Mutating a minibinder against a cytidine deaminase

Starting binder, 78 residues: GGGKKIKTLEDAREKVKRQAPQLSDKEVEEVVKYIEENAFKELSKDASLANVVIHYVKDGYSPKEAFEKAKKLAEEDN

Target, a cytidine deaminase sequence from Bacteria candidate phyla: MVTDLELKYLIEKAKLARENAFVPRSSHKVGACILTEDGEYFEGCNVESIISGLGTCAERAAIDHAVIHGKYNFKALVSFDAKINFPCGACLQYLLEFYQVSEKEITIISADMEGNIKTNSLFELQPHGYLTENNLDSLKSYKDKM

In silico complex, binder last:
């Protein structure tokens, strides 16, 4: 479970990251921070593109940030926005693949500028997401990597 | 679980070096000493304080400032 200190630090990092969002089209800034099972933090913010298929949500950016540092086992993710909002379905589906790596619950936390916090499990938000049967051995081989 | 958690002061030293490579050996030992003096007995159960201190040092705070920020954050009401 996420400790109170972990939660507070996750929110702080997500809030700070949000300020760097690249949002010339929407002006809608989102920040995120993911916590690994071994206690490391990786933030991200949304990056828009005029080419819709190239944009990246804050949550995806945080996950990719962790991956480039060799982290594949996640404990929790915070999304920080002006008001409570949840990761999009694509980001939730992306997290489900990492759930198949670790086989551990991932806590999804939404926080906002007014201090509101909502906590869900990944499965509460994406109960019918795709779980692959293909390449499971390959996916699970990442569980034991740092 | 996966990944390597902080269970000893040597685990903390290794993580400080990895997370804050800009630190000199002296600065690394200063962080480790602060963790030893204030958080060591809790590492066997939950290294949350040590990890947050390390990440404040990664962000550029001195060992003392990082510990004070982490302690203040831990004491805040939600």
């Amino acid at each position: 479970m996420v400790t109170d200190l972990e939660l507070k630090y996750l929110i702080e990092k997500a809030k700070l990251a949000r300020e760097n969002a690249f949002v010339p089209r929407s002006s809608h800034k989102v920040g995120a921070c993911i916590l690994t099972e071994d206690g490391e933090y990786f933030e991200g913010c949304n990056v828009e593109s005029i080419i819709s298929g190239l944009g990246t949500c804050a949550e995806r950016a945080a996950i990719d940030h962790a991956v480039i540092h060799g982290k594949y086992n996640f404990k929790a993710l915070v999304s920080f926005d002006a008001k409570i909002n949840f990761p999009c379905g694509a980001c939730l589906q992306y997290l489900l693949e990492f759930y198949q790596v670790s086989e551990k619950e991932i806590t999804i936390i939404s926080a906002d500028m007014e201090g509101n916090i909502k906590t869900n499990s990944l499965f509460e938000l994406q109960p019918h997401g795709y779980l692959t049967e293909n390449n499971l051995d390959s996916l699970k081989s990442y569980k034991d990597k740092m | 679980g996966g990944g390597k958690k902080i269970k000893t002061l040597e685990d903390a030293r290794e993580k400080v070096k990895r997370q804050a490579p800009q630190l000199s050996d002296k600065e690394v030992e200063e962080v480790v000493k602060y963790i030893e003096e204030n958080a060591f007995k809790e590492l066997s159960k939950d290294a949350s304080l040590a990890n947050v201190v390390i990440h404040y040092v990664k962000d550029g705070y001195s060992p003392k400032e990082a510990f004070e920020k982490a302690k203040k954050l831990a004491e805040e009401d939600n």

The starting design lays helix 3 across target L5, Y9 and Y41. Helix 4 meets the same target helix around K8, while helix 1 offers polar side chains to target D38 and E40. All structures and outcomes here are computed, and none has been tested experimentally. Each candidate mutates the reference, the best binder so far, which is initially this design.

1. E75, in helix 4, only grazes target K8. What impact does E75T have on predicted binding strength? It is essentially unaffected, and the reference stays. T75 makes no lasting contact, and binder N78 loses its hydrogen bond to target D4, suggesting that neither contact contributes much.

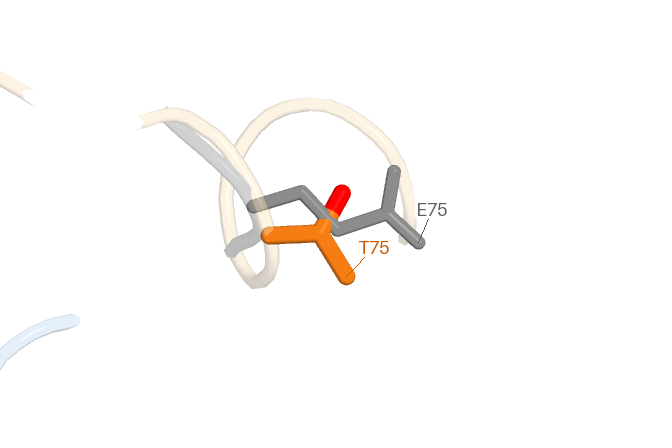
E75T, with no target residue near enough to draw; close-ups show old side chains in gray, new ones in orange and target residues in blue. These views use one predicted model apiece and draw its polar contacts as dashes; a bond that most other predictions lack is treated as absent in the text.

2. V52, in helix 3, rests against target L5 and Y9. What would you expect V52W to do to binding? Probably weaken it greatly. The model finds no reliable pose, perhaps because this snug spot cannot accommodate a large indole ring.

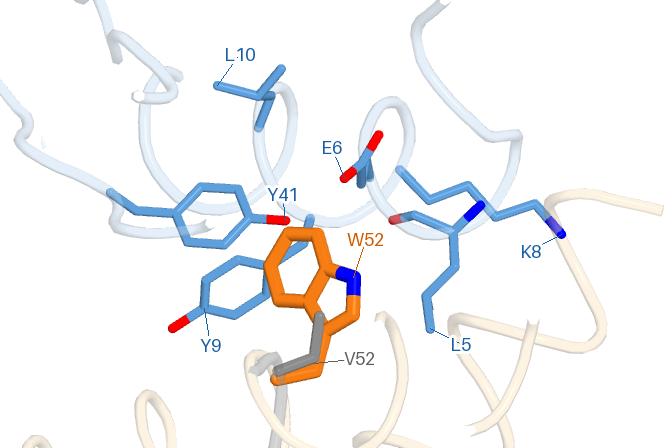
V52W, overlaid on the reference pose, among target L5, Y9 and Y41.

3. L49 in helix 3 touches target L5. L73 in helix 4 touches target L5, K8 and Y9, and its backbone hydrogen-bonds to K8. Is L49M+L73Y beneficial, detrimental or neutral? Highly detrimental, in the prediction, with no dependable placement. Tyrosine may crowd the target helix, but either mutation could be responsible.

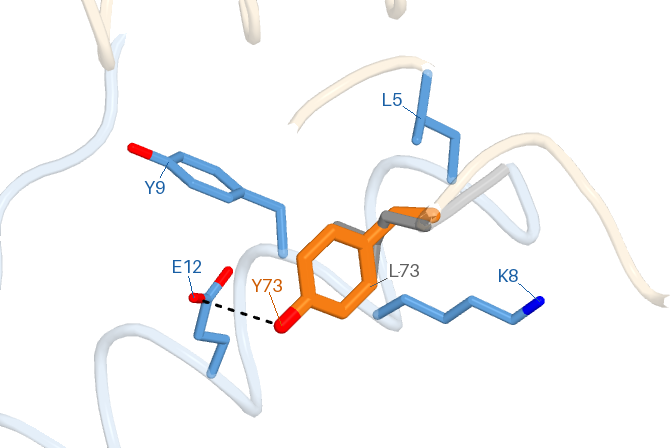
L73Y beside target L5, K8, Y9 and E12.

4. D46, in the loop before helix 3, lies near the like charge of target E6. How does D46G affect predicted binding? It decreases sharply, and the pose becomes uncertain. Removing a repulsion cannot explain that. Aspartate may stabilize the approach to the helix, which glycine would leave more flexible.

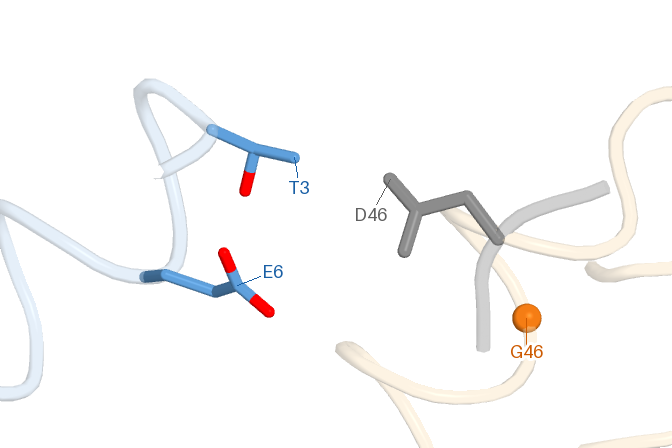
D46G, overlaid on the reference pose, near target T3 and E6.

5. With D46 near target E6 and V52 against target L5 and Y9, what would you expect from D46R+V52I? Probably much weaker binding. No convincing complex emerges, although arginine could in principle pair with E6. A disturbed loop or crowding by isoleucine might be the cause.

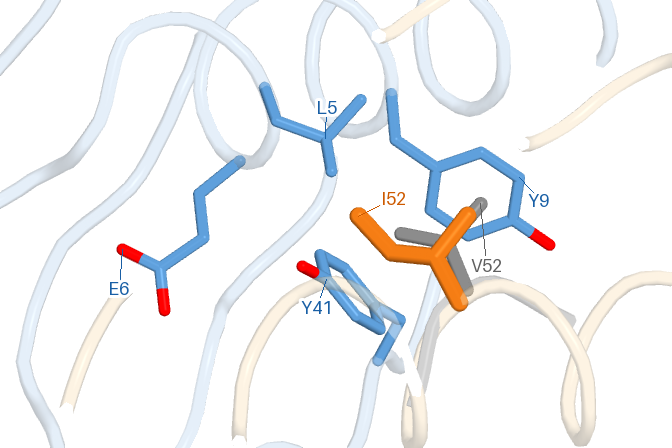
V52I among target L5, E6, Y9 and Y41.

6. K4, in the binder's opening loop, brushes target D38. Which label suits K4Y: beneficial, detrimental or neutral? Detrimental, by prediction, and the binder has no well-defined placement. So faint a contact explains little, though lysine's charge may suit this acidic region.

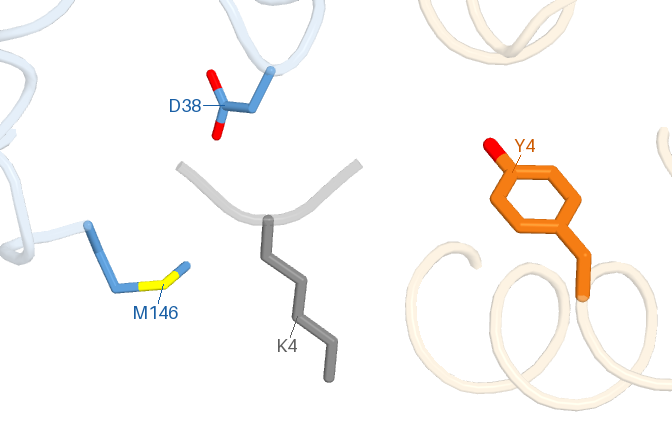
K4Y, overlaid on the reference pose, near target D38 and M146.

7. K15, in helix 1, hydrogen-bonds to the backbone of target D38 and lies against target E40, forming a salt bridge. What is the impact of K15L? Predicted binding strength falls steeply, leaving no trustworthy pose. A branched, greasy side chain may fit poorly beside these acidic residues.

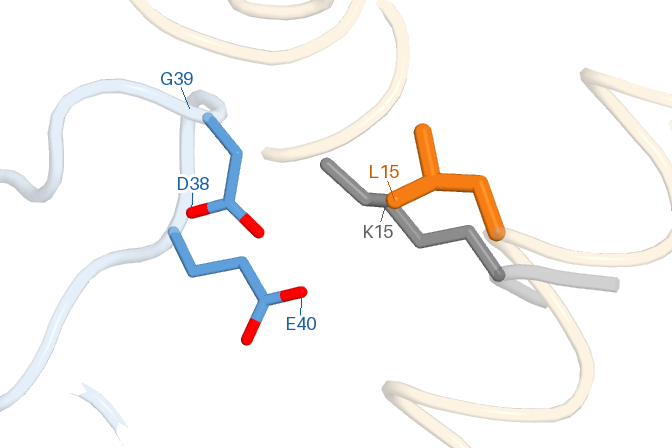
K15L, overlaid on the reference pose, beside target D38, G39 and E40.

8. H55, in helix 3, touches target Y9, E40 and Y41 and hydrogen-bonds to the Y41 backbone. What would you expect H55D to do to binding? Probably strengthen it greatly, and this candidate becomes the reference. D55 still touches both tyrosines, hydrogen-bonds to Y9 and forms a salt bridge with target K13. Binder K58 takes over the bond to the Y41 backbone, and Q19 settles against target E40. Binder K15 loses its salt bridge and Y56 its packing against target E12, while D46 no longer sits close to target E6. A short carboxylate seems well matched to the neighboring hydroxyl and amine.

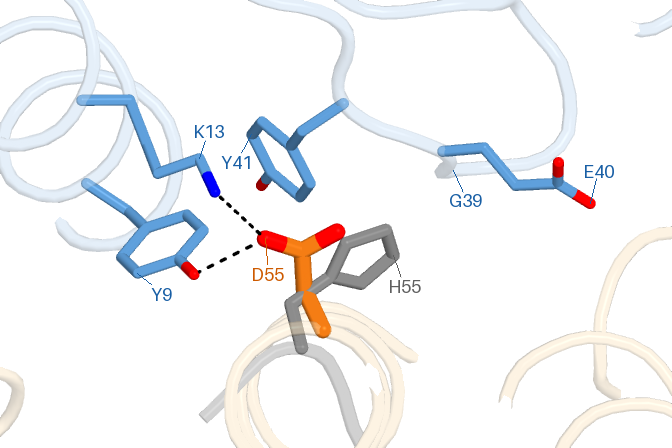
H55D with target Y9, K13, E40 and Y41.

9. D59, in helix 3, pairs with target K13, while L73 touches target L5, K8 and Y9. Is D59E+L73I beneficial, detrimental or neutral? The prediction is detrimental. E59 keeps the salt bridge but approaches the like charge of target E43. I73 keeps the packing but loses the backbone hydrogen bond to K8. Either change could account for the decline.

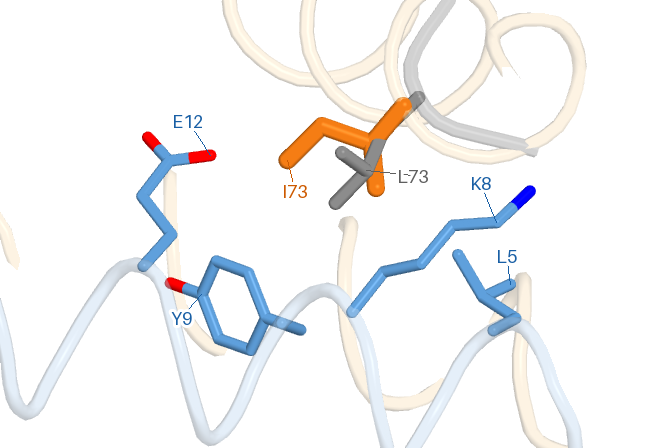
L73I beside target L5, K8, Y9 and E12.

10. D55 bonds to target Y9 and K13, and K58, also in helix 3, to the backbone of target Y41. How does D55F+K58E affect predicted binding? It drops markedly, with no settled pose. Phenylalanine cannot make aspartate's polar bonds, and glutamate cannot donate lysine's hydrogen bond, so both may contribute.

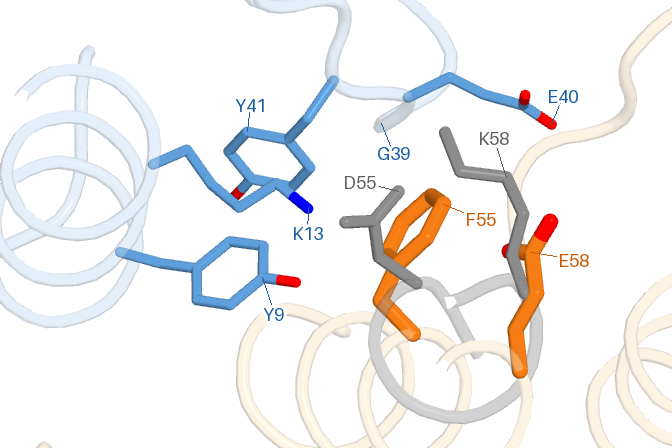
D55F+K58E near target Y9, K13, E40 and Y41.

11. K15 now bonds to the backbone of target D38 and rests against target E40. What would you expect K15H to do to binding? Probably weaken it severely. H15 holds no steady contact and the binder shifts. Salt bridges from binder K5 to target E37 and binder R18 to target E40 disappear, as does a backbone bond from binder G3 to target M146. The rigid ring may be awkward here, as leucine seems to be.

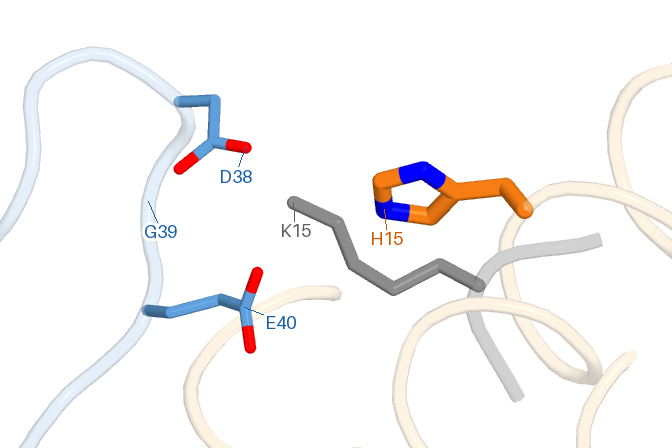
K15H beside target D38, G39 and E40.

12. Starting from the same K15 contacts with target D38 and E40, is K15A beneficial, detrimental or neutral? Neutral, as modelled, so the reference stays. A15 makes no lasting contact, and hydrogen bonds from binder G3 to target M146 and binder Q19 to target E40 are lost. Lysine's contacts thus appear dispensable, suggesting that leucine and histidine suffer from what they introduce.

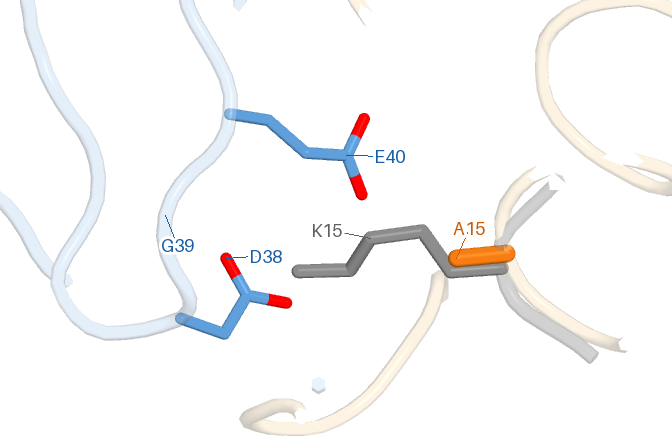
K15A beside target D38, G39 and E40.

13. K15 touches target D38 and E40, whereas V57 in helix 3 has no stable target contact. What impact does K15R+V57L have? Predicted binding strength increases, making this the new reference. R15 keeps the bond to the D38 backbone, and L57 stays off the target. Binder K5, F40 and S48 gain packing against target E37, L5 and E6 respectively, while binder A74 leaves L5. Flexible arginine may suit the acidic loop, or leucine may adjust the binder's fold; their effects cannot be separated.

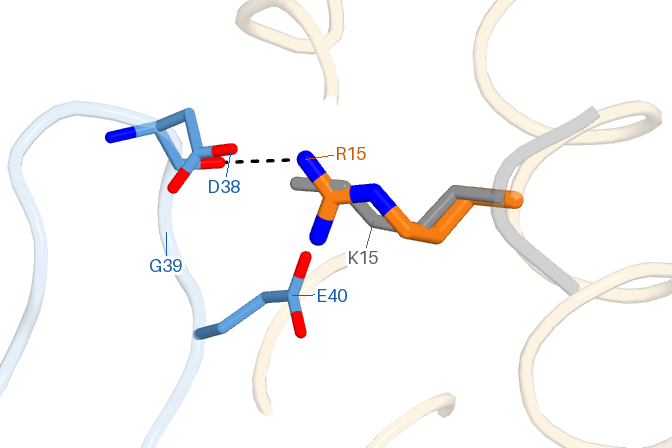
K15R beside target D38, G39 and E40.

14. L49 touches target L5, and the terminal N78 touches target K8. What would you expect L49Y+N78Q to do to binding? Probably nothing much, and the reference is kept. Y49 still meets L5, while Q78 only skims target D4. Binder R15 gains contact with target E40, but binder F40 and S48 lose theirs with L5. Position 49 apparently has room for a ring.

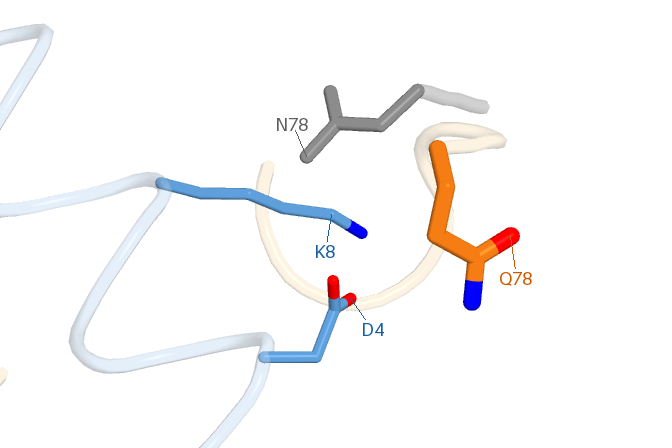
N78Q near target D4 and K8.

15. D46 now makes only glancing contact with target T3. Is D46N beneficial, detrimental or neutral? Detrimental, the model predicts. N46 touches T3 just as lightly, and binder F40 loses contact with target L5. Together with the glycine result, this hints that the carboxylate helps shape the binder's own loop.

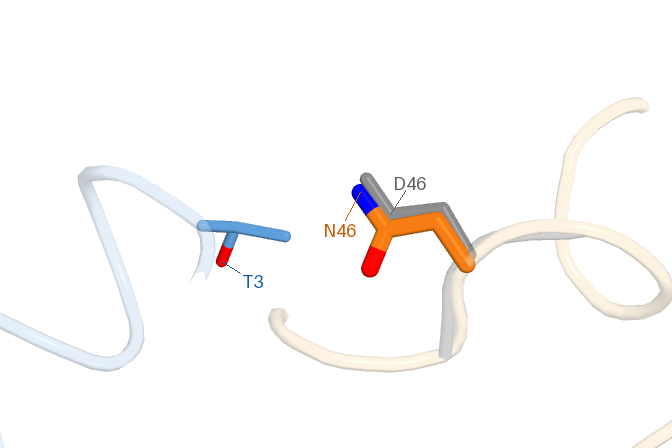
D46N near target T3.

16. Q19, in helix 1, rests against and hydrogen-bonds to target E40, while D55 engages target Y9, Y41 and K13. How does Q19L+D55R change predicted binding? It decreases greatly, and no credible pose remains. Leucine cannot make glutamine's hydrogen bond, and arginine would bring positive charge toward K13; either could hurt.

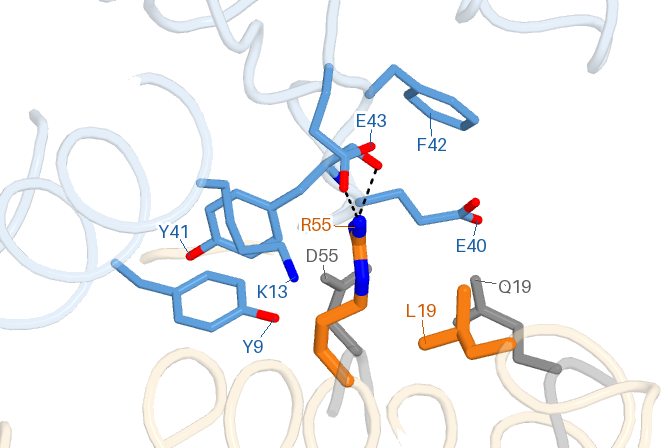
Q19L+D55R near target Y9, K13, E40 and Y41.

17. Given those same contacts of Q19 and D55, what would you expect from Q19N+D55W? Probably far weaker binding. The shorter N19 loses hold of target E40. W55 touches target Y9, E40 and Y41 and bonds to the Y41 backbone, much as histidine did, but lacks aspartate's bonds to Y9 and K13. Binder F40 and V52 also lose contact with target L5 and Y41 respectively. The missing polar bonds plausibly matter, though neither mutation is tested alone.

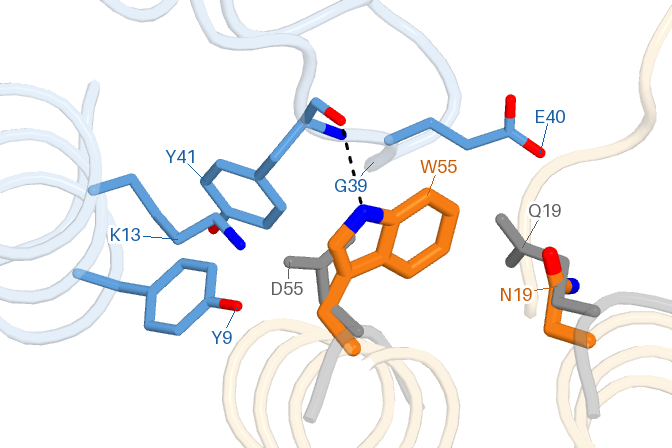
Q19N+D55W near target Y9, K13, E40 and Y41.

18. E10, in helix 1, has no lasting contact with the target. Is E10D beneficial, detrimental or neutral? Neutral in the prediction, leaving the reference unchanged. D10 also stays clear of the target and keeps the charge, which likely explains the tolerance.

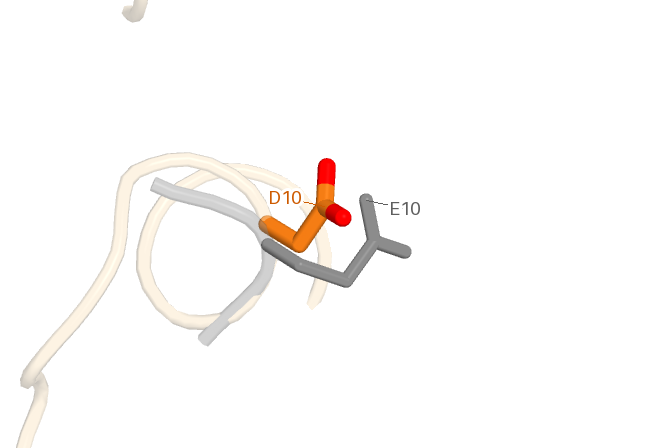
E10D, with no target residue near enough to draw.

19. Q19 bonds to target E40, and V52 nestles among target L5, Y9 and Y41. What is the impact of Q19Y+V52I? Predicted binding strength decreases sharply. Both new residues keep their predecessors' contacts, yet binder L73 and A74 lose their backbone hydrogen bonds to target K8. Added bulk may displace helix 4. Both candidates containing V52I fare badly, but each carries another mutation.

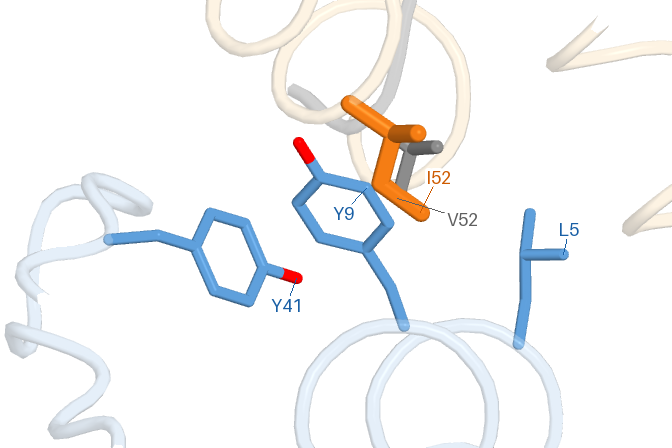
V52I among target L5, Y9 and Y41.

The best design is candidate 13, which carries K15R+H55D+V57L. It has a confidently modelled interface and is predicted to bind far better than the start.

Final binder: GGGKKIKTLEDARERVKRQAPQLSDKEVEEVVKYIEENAFKELSKDASLANVVIDYLKDGYSPKEAFEKAKKLAEEDN

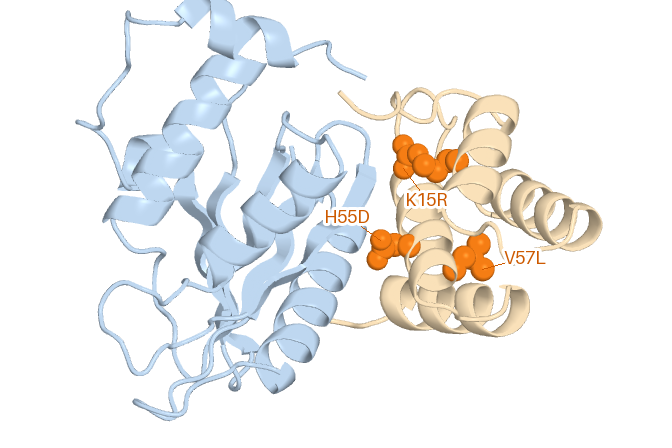
The final complex, with the target in pale blue, the binder in pale orange and side chains that differ from the start as orange spheres.

For this target, the predictions favor a compact hydrophobic center with polar partners around it. Binder V52 and L73 cover target L5 and Y9, and the backbone of L73, A74 and E76 holds target K8. Valine and leucine are the safest choices at 52 and 73, while 49 appears to accept leucine or tyrosine. The clearest gain comes from aspartate at 55, which pairs with target Y9 and K13, flanked by D59 at K13 and K58 at the target Y41 backbone.

Toward target D38 and E40, the predictions favor keeping binder K4, R18 and Q19, with arginine, lysine or alanine at 15. They also favor retaining binder D46 despite its scant contact. They disfavor leucine or histidine at 15, tryptophan at 52 and, on the evidence of paired mutations, aromatic or positive side chains at 55.